Designing a two-helix minibinder against a DUF2170 family protein from Vibrio

The feature that stands out on this target is a phenylalanine on a strand, with its ring open to a partner and a loop of mixed polar and apolar residues running on from it. The target is a DUF2170 family protein from the bacterium Vibrio, and the binder is a minibinder of 89 residues. Everything below, structures and outcomes alike, was computed rather than measured, so real binding could turn out differently in an experiment.

Target sequence: MNWTTQSLAEALEKTGNYKAVVTDETALSVFSKEQEMPLVVVIKGDFMSVEAKMFDEKEIVNSANINELLLKATDFLQLSAFTIREVEGTKTYFIVGQLSSSTIIENVKLEIETMFDNLMDAVDLVLKQNEIDSKE
Starting binder sequence: MRLKLLFKIRSMIYREVQKLIFESDSAKEAPNVHILYLLLVKEGKKIIEENPDMSDEEIIKKVEEKNDELIKEFLENGKDVDKDAINFF

This is the structural model for those sequences.
């Protein structure tokens, strides 16, 4: 049985740690008591993704260096990957985790909690690389 | 250019929204809290962009003042924000 945005939002809120707002027919925003940024969960058929916007390309000095950095980081940051999407004409960096839409709530919670930790680690790496790149 | 400041402001905004959601009886069931978060981030980015020579500390203070203003308006408007009147693009 697959989650819907409504049924997942209700399940997350029952855990007591989240506020989950259905934002359209396929997406919900998740706020947590213990995290420092919201996440978006997208559910389409058999697939679920947990995502957060990181920054756009205007906020980095050298995109080639940042792209390589994030590709390498995907190898050691569990349950998360990085992608670029064009948002309103601007290349925007996202952290993304993919799940089955029929998974158990414990796996959704693990993805959410792990992604926030990975996001903080990725931000630290990007900030350090950006500082290095700004000195060239 | 000021990516570290941007993340600091996003975290500060998140903590303010977190307080509304989890620590206040007045806003915890508001249907538009995600729109409020997006509005606060948009206005914070605007303050950074409009004040390129201002120190990080002064920008944070201006953002805090703007957040207080917008949160007050949100609460006074019955926790309702017109999505069409707020450009999130």
């Amino acid at each position: 049985m697959n989650w819907t945005t409504q049924s997942l939002a209700e399940a997350l809120e029952k855990t007591g740690n989240y506020k989950a707002v259905v934002t359209d027919e396929t997406a919900l925003s998740v706020f947590s008591k213990e995290q420092e940024m919201p996440l978006v969960v997208v559910i389409k058929g058999d697939f679920m993704s947990v995502e957060a916007k990181m920054f756009d390309e205007k906020e980095i000095v050298n995109s080639a260096n940042i792209n390589e950095l994030l590709l390498k980081a995907t190898d050691f940051l569990q349950l998360s990957a990085f992608t670029i999407r064009e948002v309103e004409g601007t290349k925007t960096y996202f952290i993304v985790g993919q799940l089955s839409s029929s998974t158990i709530i414990e796996n959704v919670k693990l993805e959410i909690e792990t992604m926030f930790d990975n996001l903080m680690d990725a931000v630290d790496l990007v900030l350090k690389q950006n500082e290095i790149d700004s000195k060239e | 250019m000021r990516l570290k400041l941007l993340f600091k402001i996003r975290s500060m905004i998140y903590r303010e929204v977190q307080k509304l959601i989890f620590e206040s009886d007045s806003a915890k069931e508001a249907p538009n809290v995600h729109i409020l978060y997006l509005l606060l981030v948009k206005e914070g980015k605007k303050i950074i962009e409009e004040n390129p020579d201002m120190s990080d500390e002064e920008i944070i203070k201006k953002v805090e003042e703007k957040n207080d203003e917008l949160i007050k308006e949100f609460l006074e408007n019955g926790k309702d924000v017109d999505k069409d009147a707020i450009n999130f693009f």

That phenylalanine is F31 of the target. In the starting design, helix 1 of the binder supplied most of the interface. Its Y14, V17, I21 and F22 all packed on F31, and helix 2 added H34 and Y37 to the same ring. F22 also reached target residues Y18, K19, S32 and K33. Nearer its start, helix 1 placed L3, K4, L6 and F7 against a second area of the target, formed by M54, F55, E59, V123 and L127. Between the two areas, the side chain of R10 hydrogen-bonded to the backbone of target K53 and M54. Each candidate below altered the running best, and a substitution was carried forward only if the predicted affinity rose.

The candidate Y14W changed a tyrosine in the middle of helix 1. Its predicted affinity was much lower than that of the running best, which stayed the starting design. Y14 had packed on target F31, Q35, E36, M37 and P38, and its side chain had hydrogen-bonded to the backbone of S32. W14 kept F31, Q35 and E36 but lost M37 and P38, and its hydrogen bond moved to the backbone of Q35. Nearby, Q18 lost its packing on K33 and its bond to the backbone of S32. The larger tryptophan side chain probably suited this part of the target less well than tyrosine.

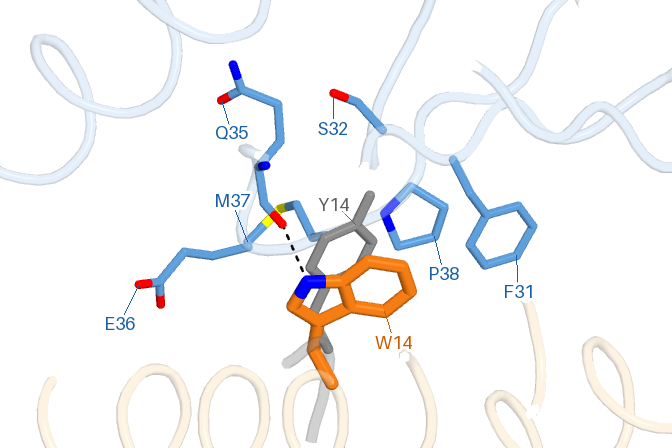
Close-up of Y14W, with the old side chain in gray, the new one in orange and target residues F31, S32, Q35, E36, M37 and P38 in blue. Throughout, dashed lines are the polar contacts of just the one model drawn; the discussion ignores those that don't recur across predictions.

The next candidate was F22I, toward the end of helix 1. Predicted affinity fell by a large margin, and the substitution was dropped. In the running best, F22 packed on target Y18, K19, F31, S32 and K33. With isoleucine the model did not settle on a trustworthy placement, so there were no new contacts to compare. A likely reason is that isoleucine, smaller and without an aromatic ring, could not cover the surface that phenylalanine had covered.

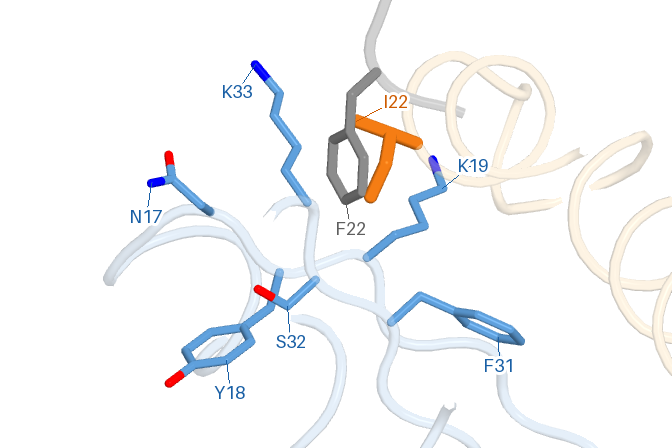
Close-up of F22I beside target residues Y18, K19, F31, S32 and K33.

Y14F returned to the middle of helix 1, this time removing only the tyrosine's hydroxyl group. The prediction was lower affinity, though the drop was smaller than for Y14W, and the starting design remained the running best. F14 packed on the same target residues as Y14 had: F31, Q35, E36, M37 and P38. What it lost was the hydrogen bond to the backbone of S32. That loss probably accounts for part of the drop, since the ring's own packing was intact. There were changes elsewhere too: F22 no longer packed on F31, the backbone hydrogen bond from K28 to K19 disappeared, and R15 gained a salt bridge with E36.

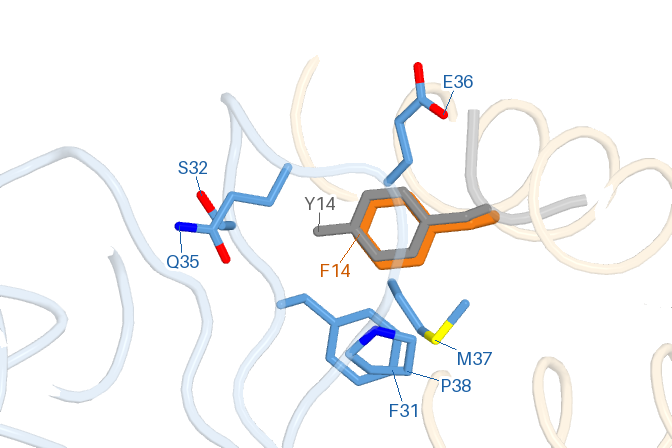
Close-up of Y14F beside target residues F31, S32, Q35, E36, M37 and P38.

L3R + K4W + F22Y changed both ends of helix 1 at once. Predicted affinity was much lower, and none of the three was kept. Before the change, L3 had packed on target F55, E59 and L127, K4 on L127, and F22 on the surface around F31. The model gave no reliable placement for this candidate, so the fate of those contacts cannot be read. Putting a charge at position 3, where leucine had met apolar residues, may have hurt, but the result belongs to the three substitutions together. In particular, it does not show how tyrosine would do at position 22 on its own.

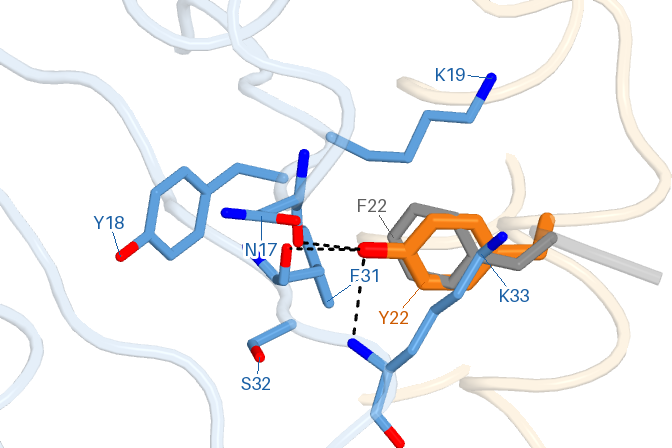
Close-up of F22Y, one of the substitutions in L3R + K4W + F22Y, beside target residues Y18, K19, F31, S32 and K33.

K4R swapped one positively charged side chain for another near the start of helix 1. It left predicted affinity about where it was, and the running best did not change. K4 had packed on target L127, and R4 did the same. With both charge and contact preserved, a near-neutral result is what one would expect.

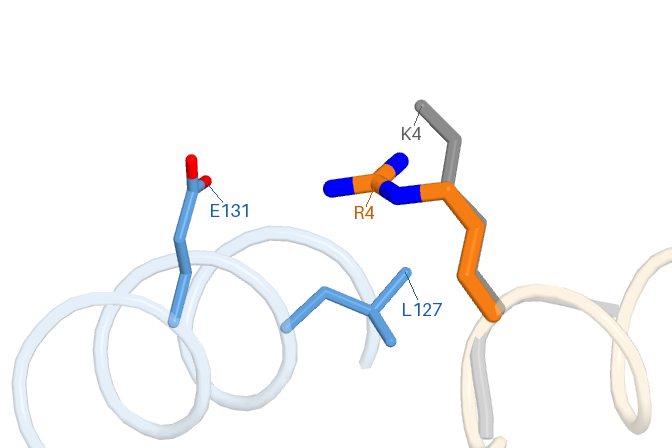
Close-up of K4R beside target residues L127 and E131.

F22V placed a small branched side chain at the position facing Y18, K19, F31, S32 and K33. The model predicted much lower affinity, and phenylalanine was retained. As with F22I, no dependable placement emerged, so the new contacts are unknown. Valine is smaller still than isoleucine and also lacks a ring, so the same inference holds: this position seems to need the size of an aromatic side chain.

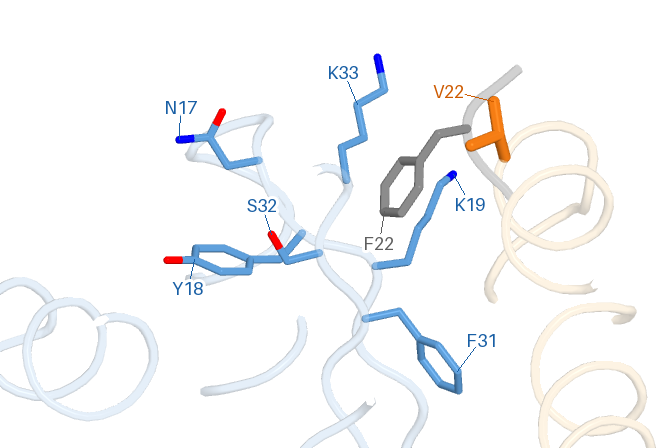
Close-up of F22V beside target residues Y18, K19, F31, S32 and K33.

L3N exchanged an apolar side chain for a polar one at the start of helix 1. Predicted affinity came out lower, and L3 stayed. The new asparagine was far from idle: it hydrogen-bonded to the backbone of target E59 and to N130, and still packed on E59 and L127. It did lose F55, and F7 of the binder lost F55 as well. V17 no longer packed on F31, while R15 gained a salt bridge with E36. The added hydrogen bonds apparently did not make up for replacing leucine with a polar side chain beside apolar target residues.

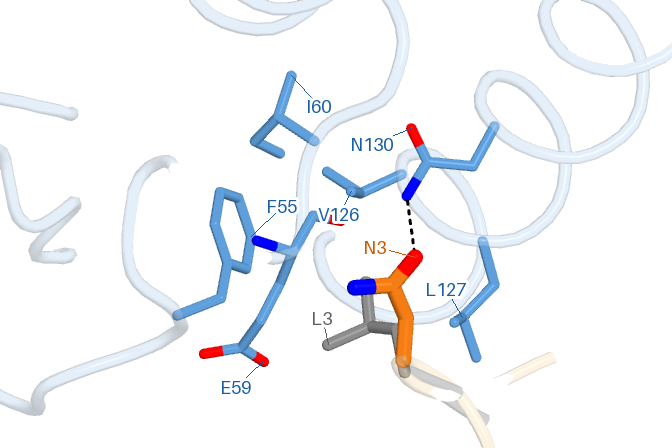
Close-up of L3N beside target residues F55, E59, L127 and N130.

E29A + Y37H + F89L combined two positions in helix 2 with the binder's last residue. The outcome was lower predicted affinity, and all three were set aside. E29 had made only a marginal contact with target K19, and A29 made none that lasted. Y37 had packed on F31 and P38, whereas H37 kept only P38. F89 touched nothing consistently, and neither did L89. Elsewhere, K45 lost its salt bridge with E59, and the backbone bond from K28 to K19 was gone. The loss of Y37's packing on F31 is a plausible contributor, but the candidate does not separate it from the rest.

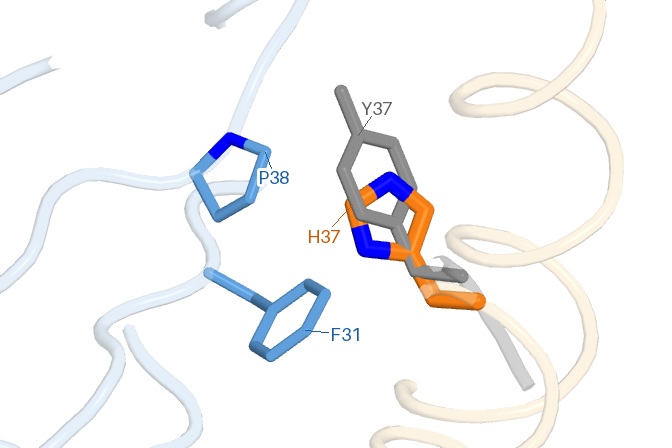
Close-up of Y37H, one of the substitutions in E29A + Y37H + F89L, beside target residues F31 and P38.

P31V changed a proline near the start of helix 2, close to the target strand that carries V21. Predicted affinity was higher, and P31V became part of the running best. P31 had only grazed V21, while V31 packed on it properly. Around it, I21 also came to pack on V21, S11 packed on E36, and S24 hydrogen-bonded to K19. Some contacts went the other way: V17 and Y37 no longer packed on F31, and K28 lost its backbone bond to K19. The simplest inference is that valine gave V21 a better apolar partner.

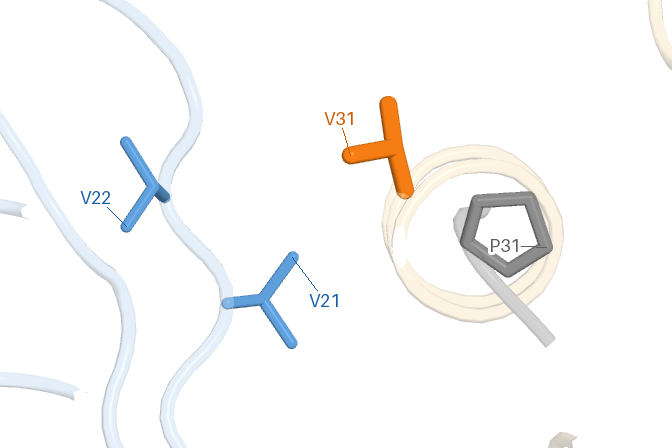
Close-up of P31V beside target residues V21 and V22.

M1S, tried on the design now carrying V31, altered the binder's first residue, which sits in a loop. Predicted affinity was essentially unchanged, so methionine stayed. M1 had packed on target V61, and S1 instead hydrogen-bonded to N130. One modest contact seems to have been traded for another.

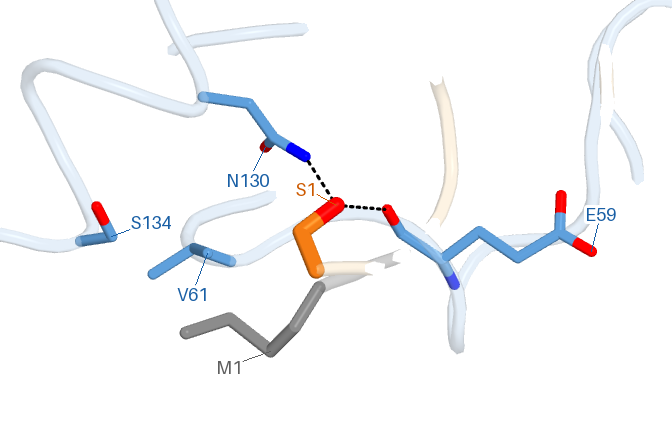
Close-up of M1S beside target residues E59, V61 and N130.

K4R + S11A + H34V combined two substitutions in helix 1 with one in helix 2. It raised predicted affinity, and all three were carried forward. R4 kept its packing on L127 and added a salt bridge with target E131. A11 still packed on E36 but gave up the hydrogen bond that S11 had made to it. V34 packed on V21, S29 and F31, where H34 in the running best had reached only T23. K4R alone had been neutral in the starting design, which makes it a less likely source of the gain. Apolar V34 meeting V21 and F31 is an attractive explanation, but S11A and H34V were not tested apart.

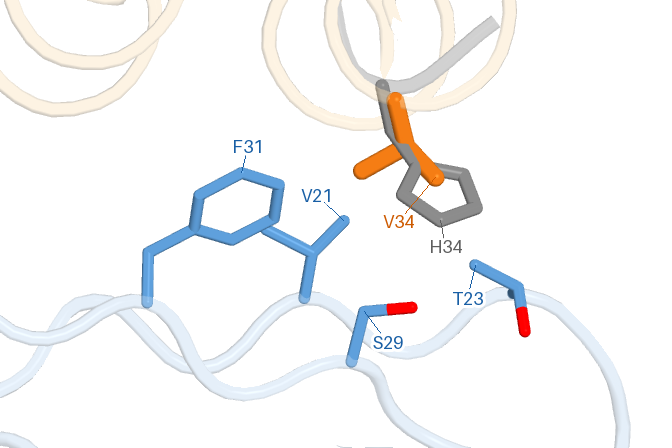
Close-up of H34V, one of the substitutions in K4R + S11A + H34V, beside target residues V21, T23, S29 and F31.

R15L removed a positive charge from helix 1. There was no real change in predicted affinity, and R15 was retained. R15 had formed a salt bridge with target E36, and L15 made no lasting contact with the target. Losing a salt bridge at no visible cost suggests that this one added little in the model.

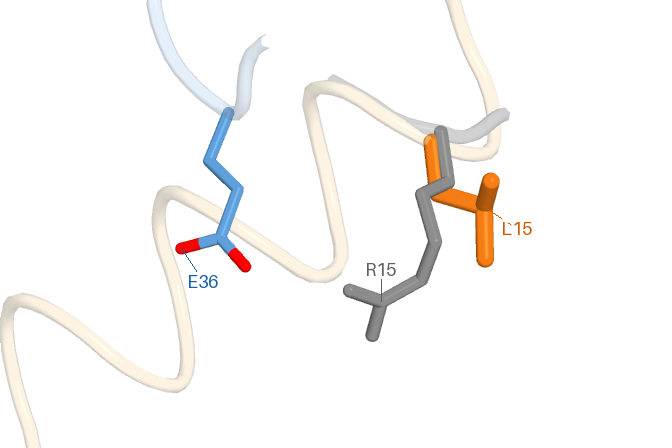
Close-up of R15L beside target residue E36.

L3K went back to the start of helix 1 and put a charged side chain where leucine packed on F55, E59 and L127. Predicted affinity dropped sharply, and L3 stayed once more. K3 held no steady contact with the target, so all of leucine's packing was lost. A charged side chain is probably a poor match for F55 and L127, even with the acidic E59 close by.

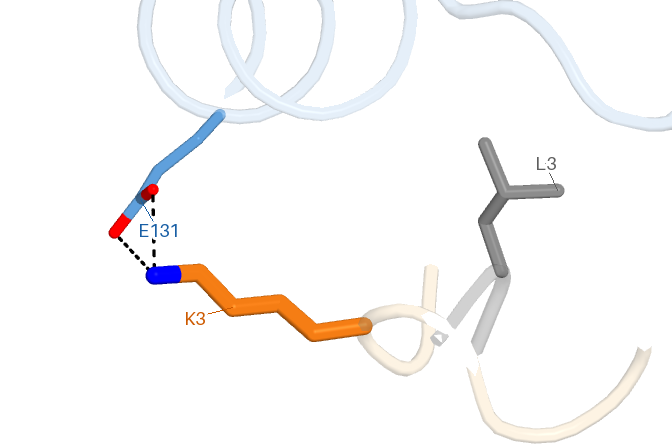
Close-up of L3K beside target residue E131, with the old binder laid onto the new pose.

R4K reversed the earlier change at position 4 while leaving A11 and V34 in place. Predicted affinity held steady, and R4 remained in the running best. The salt bridge with E131 was lost, and K4 made only slight contact with L127. Here too, arginine and lysine appear interchangeable, perhaps because both keep the positive charge.

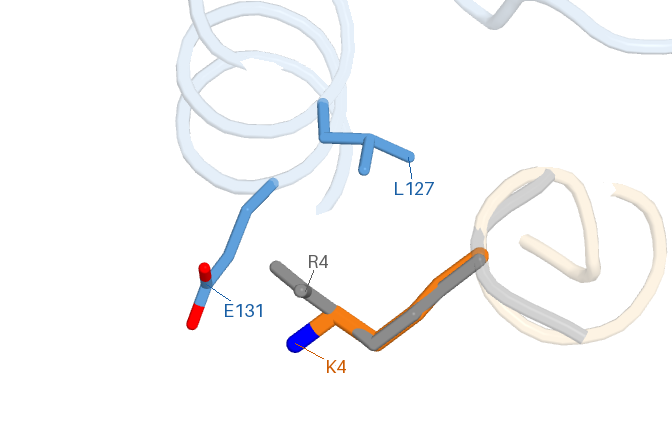
Close-up of R4K beside target residues L127 and E131.

R2K made a like-for-like charge swap in the loop before helix 1. The model saw no meaningful difference in affinity, and R2 was kept. R2 had only brushed target E59, and K2 had no steady contact at all. With so little contact to lose, a neutral result is unsurprising.

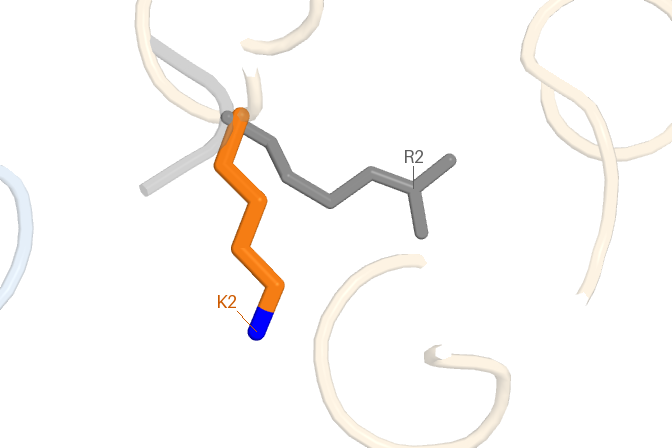
Close-up of R2K, with no target residue close enough to be drawn.

K8Q + I35V + E49D touched both helices. Predicted affinity stayed about level, and the three were not adopted. Neither K8 nor I35 had a steady target contact, and their replacements had none either. E49 had sat near the like-charged D56 and E59, while D49 formed a salt bridge with K58 but remained close to E59. L3 also gained packing on V123 and V126. These contacts look favorable, yet no predicted gain followed, and nothing in the modelled interface explains why.

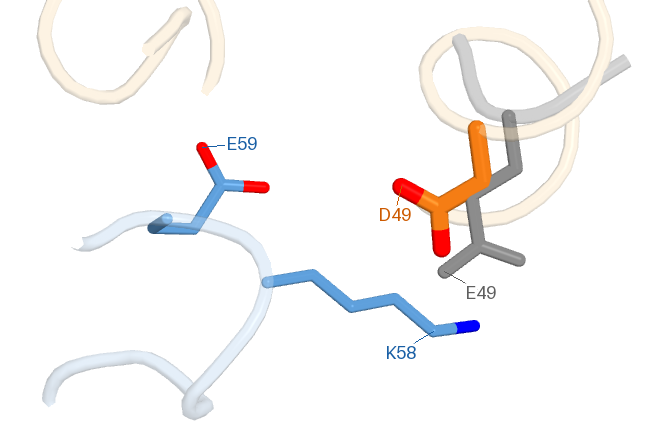
Close-up of E49D, one of the substitutions in K8Q + I35V + E49D, beside target residues K58 and E59.

R10K + I21S + F22V altered three contact positions along helix 1. Predicted affinity was far lower, and the running best stood. K10 kept its hydrogen bond to the backbone of M54 but lost the one to K53, along with packing on M37. I21 had packed on K19, V21 and F31, while S21 made only faint contact with K19. V22 had no lasting contact with the target. F22V had been just as damaging alone in the starting design, so it probably contributed here. The shares due to R10K and I21S cannot be told apart.

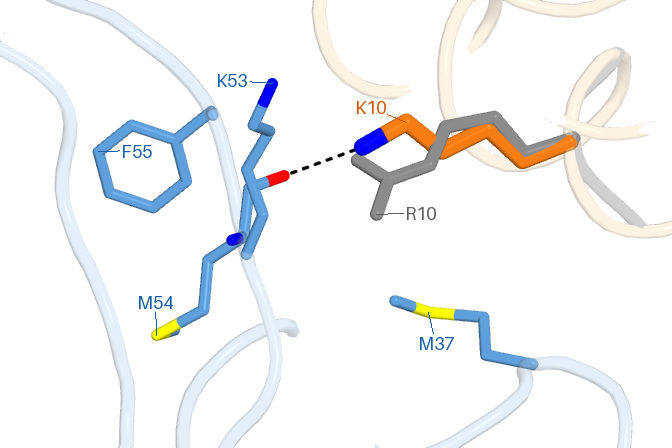
Close-up of R10K, one of the substitutions in R10K + I21S + F22V, beside target residues M37, K53 and M54.

Q18L replaced a polar side chain with an apolar one, about one helical turn from both Y14 and F22. The model put affinity higher, and L18 joined the running best. Q18 had hydrogen-bonded to the backbone of target S32 and K33 and packed on K33. L18 gave up those bonds and packed on F31, S32 and K33, while F22 lost its own contact with K33. Apolar contact with F31 probably outweighed the lost hydrogen bonds.

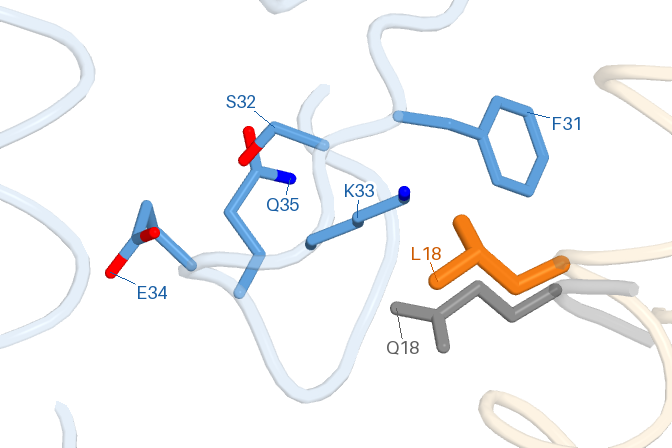
Close-up of Q18L beside target residues F31, S32 and K33.

The best design overall therefore carried K4R, S11A, Q18L, P31V and H34V, and its predicted affinity was much higher than that of the starting design.

Best binder sequence: MRLRLLFKIRAMIYREVLKLIFESDSAKEAVNVVILYLLLVKEGKKIIEENPDMSDEEIIKKVEEKNDELIKEFLENGKDVDKDAINFF

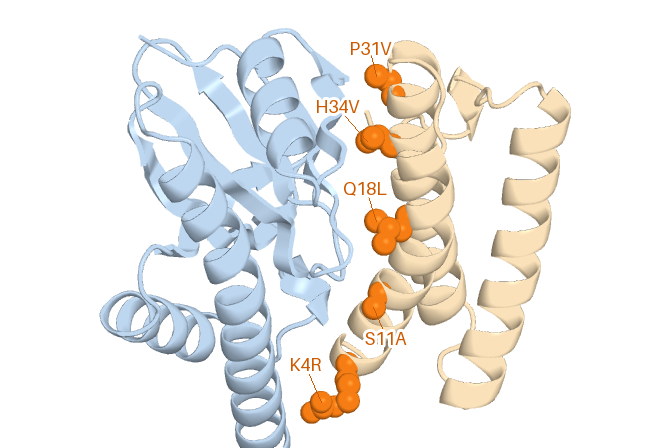
The whole complex, with the target in pale blue, the binder in pale orange and the side chains that differ from the start shown as orange spheres.

For this target, the predictions favor a binder that surrounds F31 with apolar and aromatic side chains. Position 22 carries much of that work and should stay phenylalanine. Isoleucine and valine were each strongly unfavorable there, and tyrosine was tried only alongside other changes. Position 14 favors tyrosine, whose ring packs on F31 and on the loop from Q35 to P38 while its hydroxyl group allows a hydrogen bond to the backbone of S32. Phenylalanine was worse there, and tryptophan much worse. Leucine is favored at position 18, where packing on F31 was probably worth more than hydrogen bonds to the loop.

On helix 2, valine at position 31 suits target V21. Valine at position 34 probably helps against V21 and F31, though it arrived together with S11A and K4R. Tyrosine at position 37 and, on helix 1, isoleucine at position 21 look worth keeping, but their replacements were tested only in combinations.

At the start of helix 1, position 3 calls for an apolar side chain against F55 and L127. Asparagine was worse and lysine much worse, and arginine appeared only in a combination that did badly. Position 4 accepts either lysine or arginine. R10 is best left alone, since its bonds to the backbone of K53 and M54 persist in the best design and its one replacement came in a poor combination.

The main things to avoid are shrinking F22 and placing polar or charged groups at position 3. Nor should a new hydrogen bond or salt bridge be assumed to help: L3N gained hydrogen bonds and was still predicted to bind less well, while R15L lost a salt bridge with little predicted effect. Positions 1, 2 and 15 tolerated the changes tried, so they offer some freedom for other design needs. Whether any of these designs binds in reality remains unknown.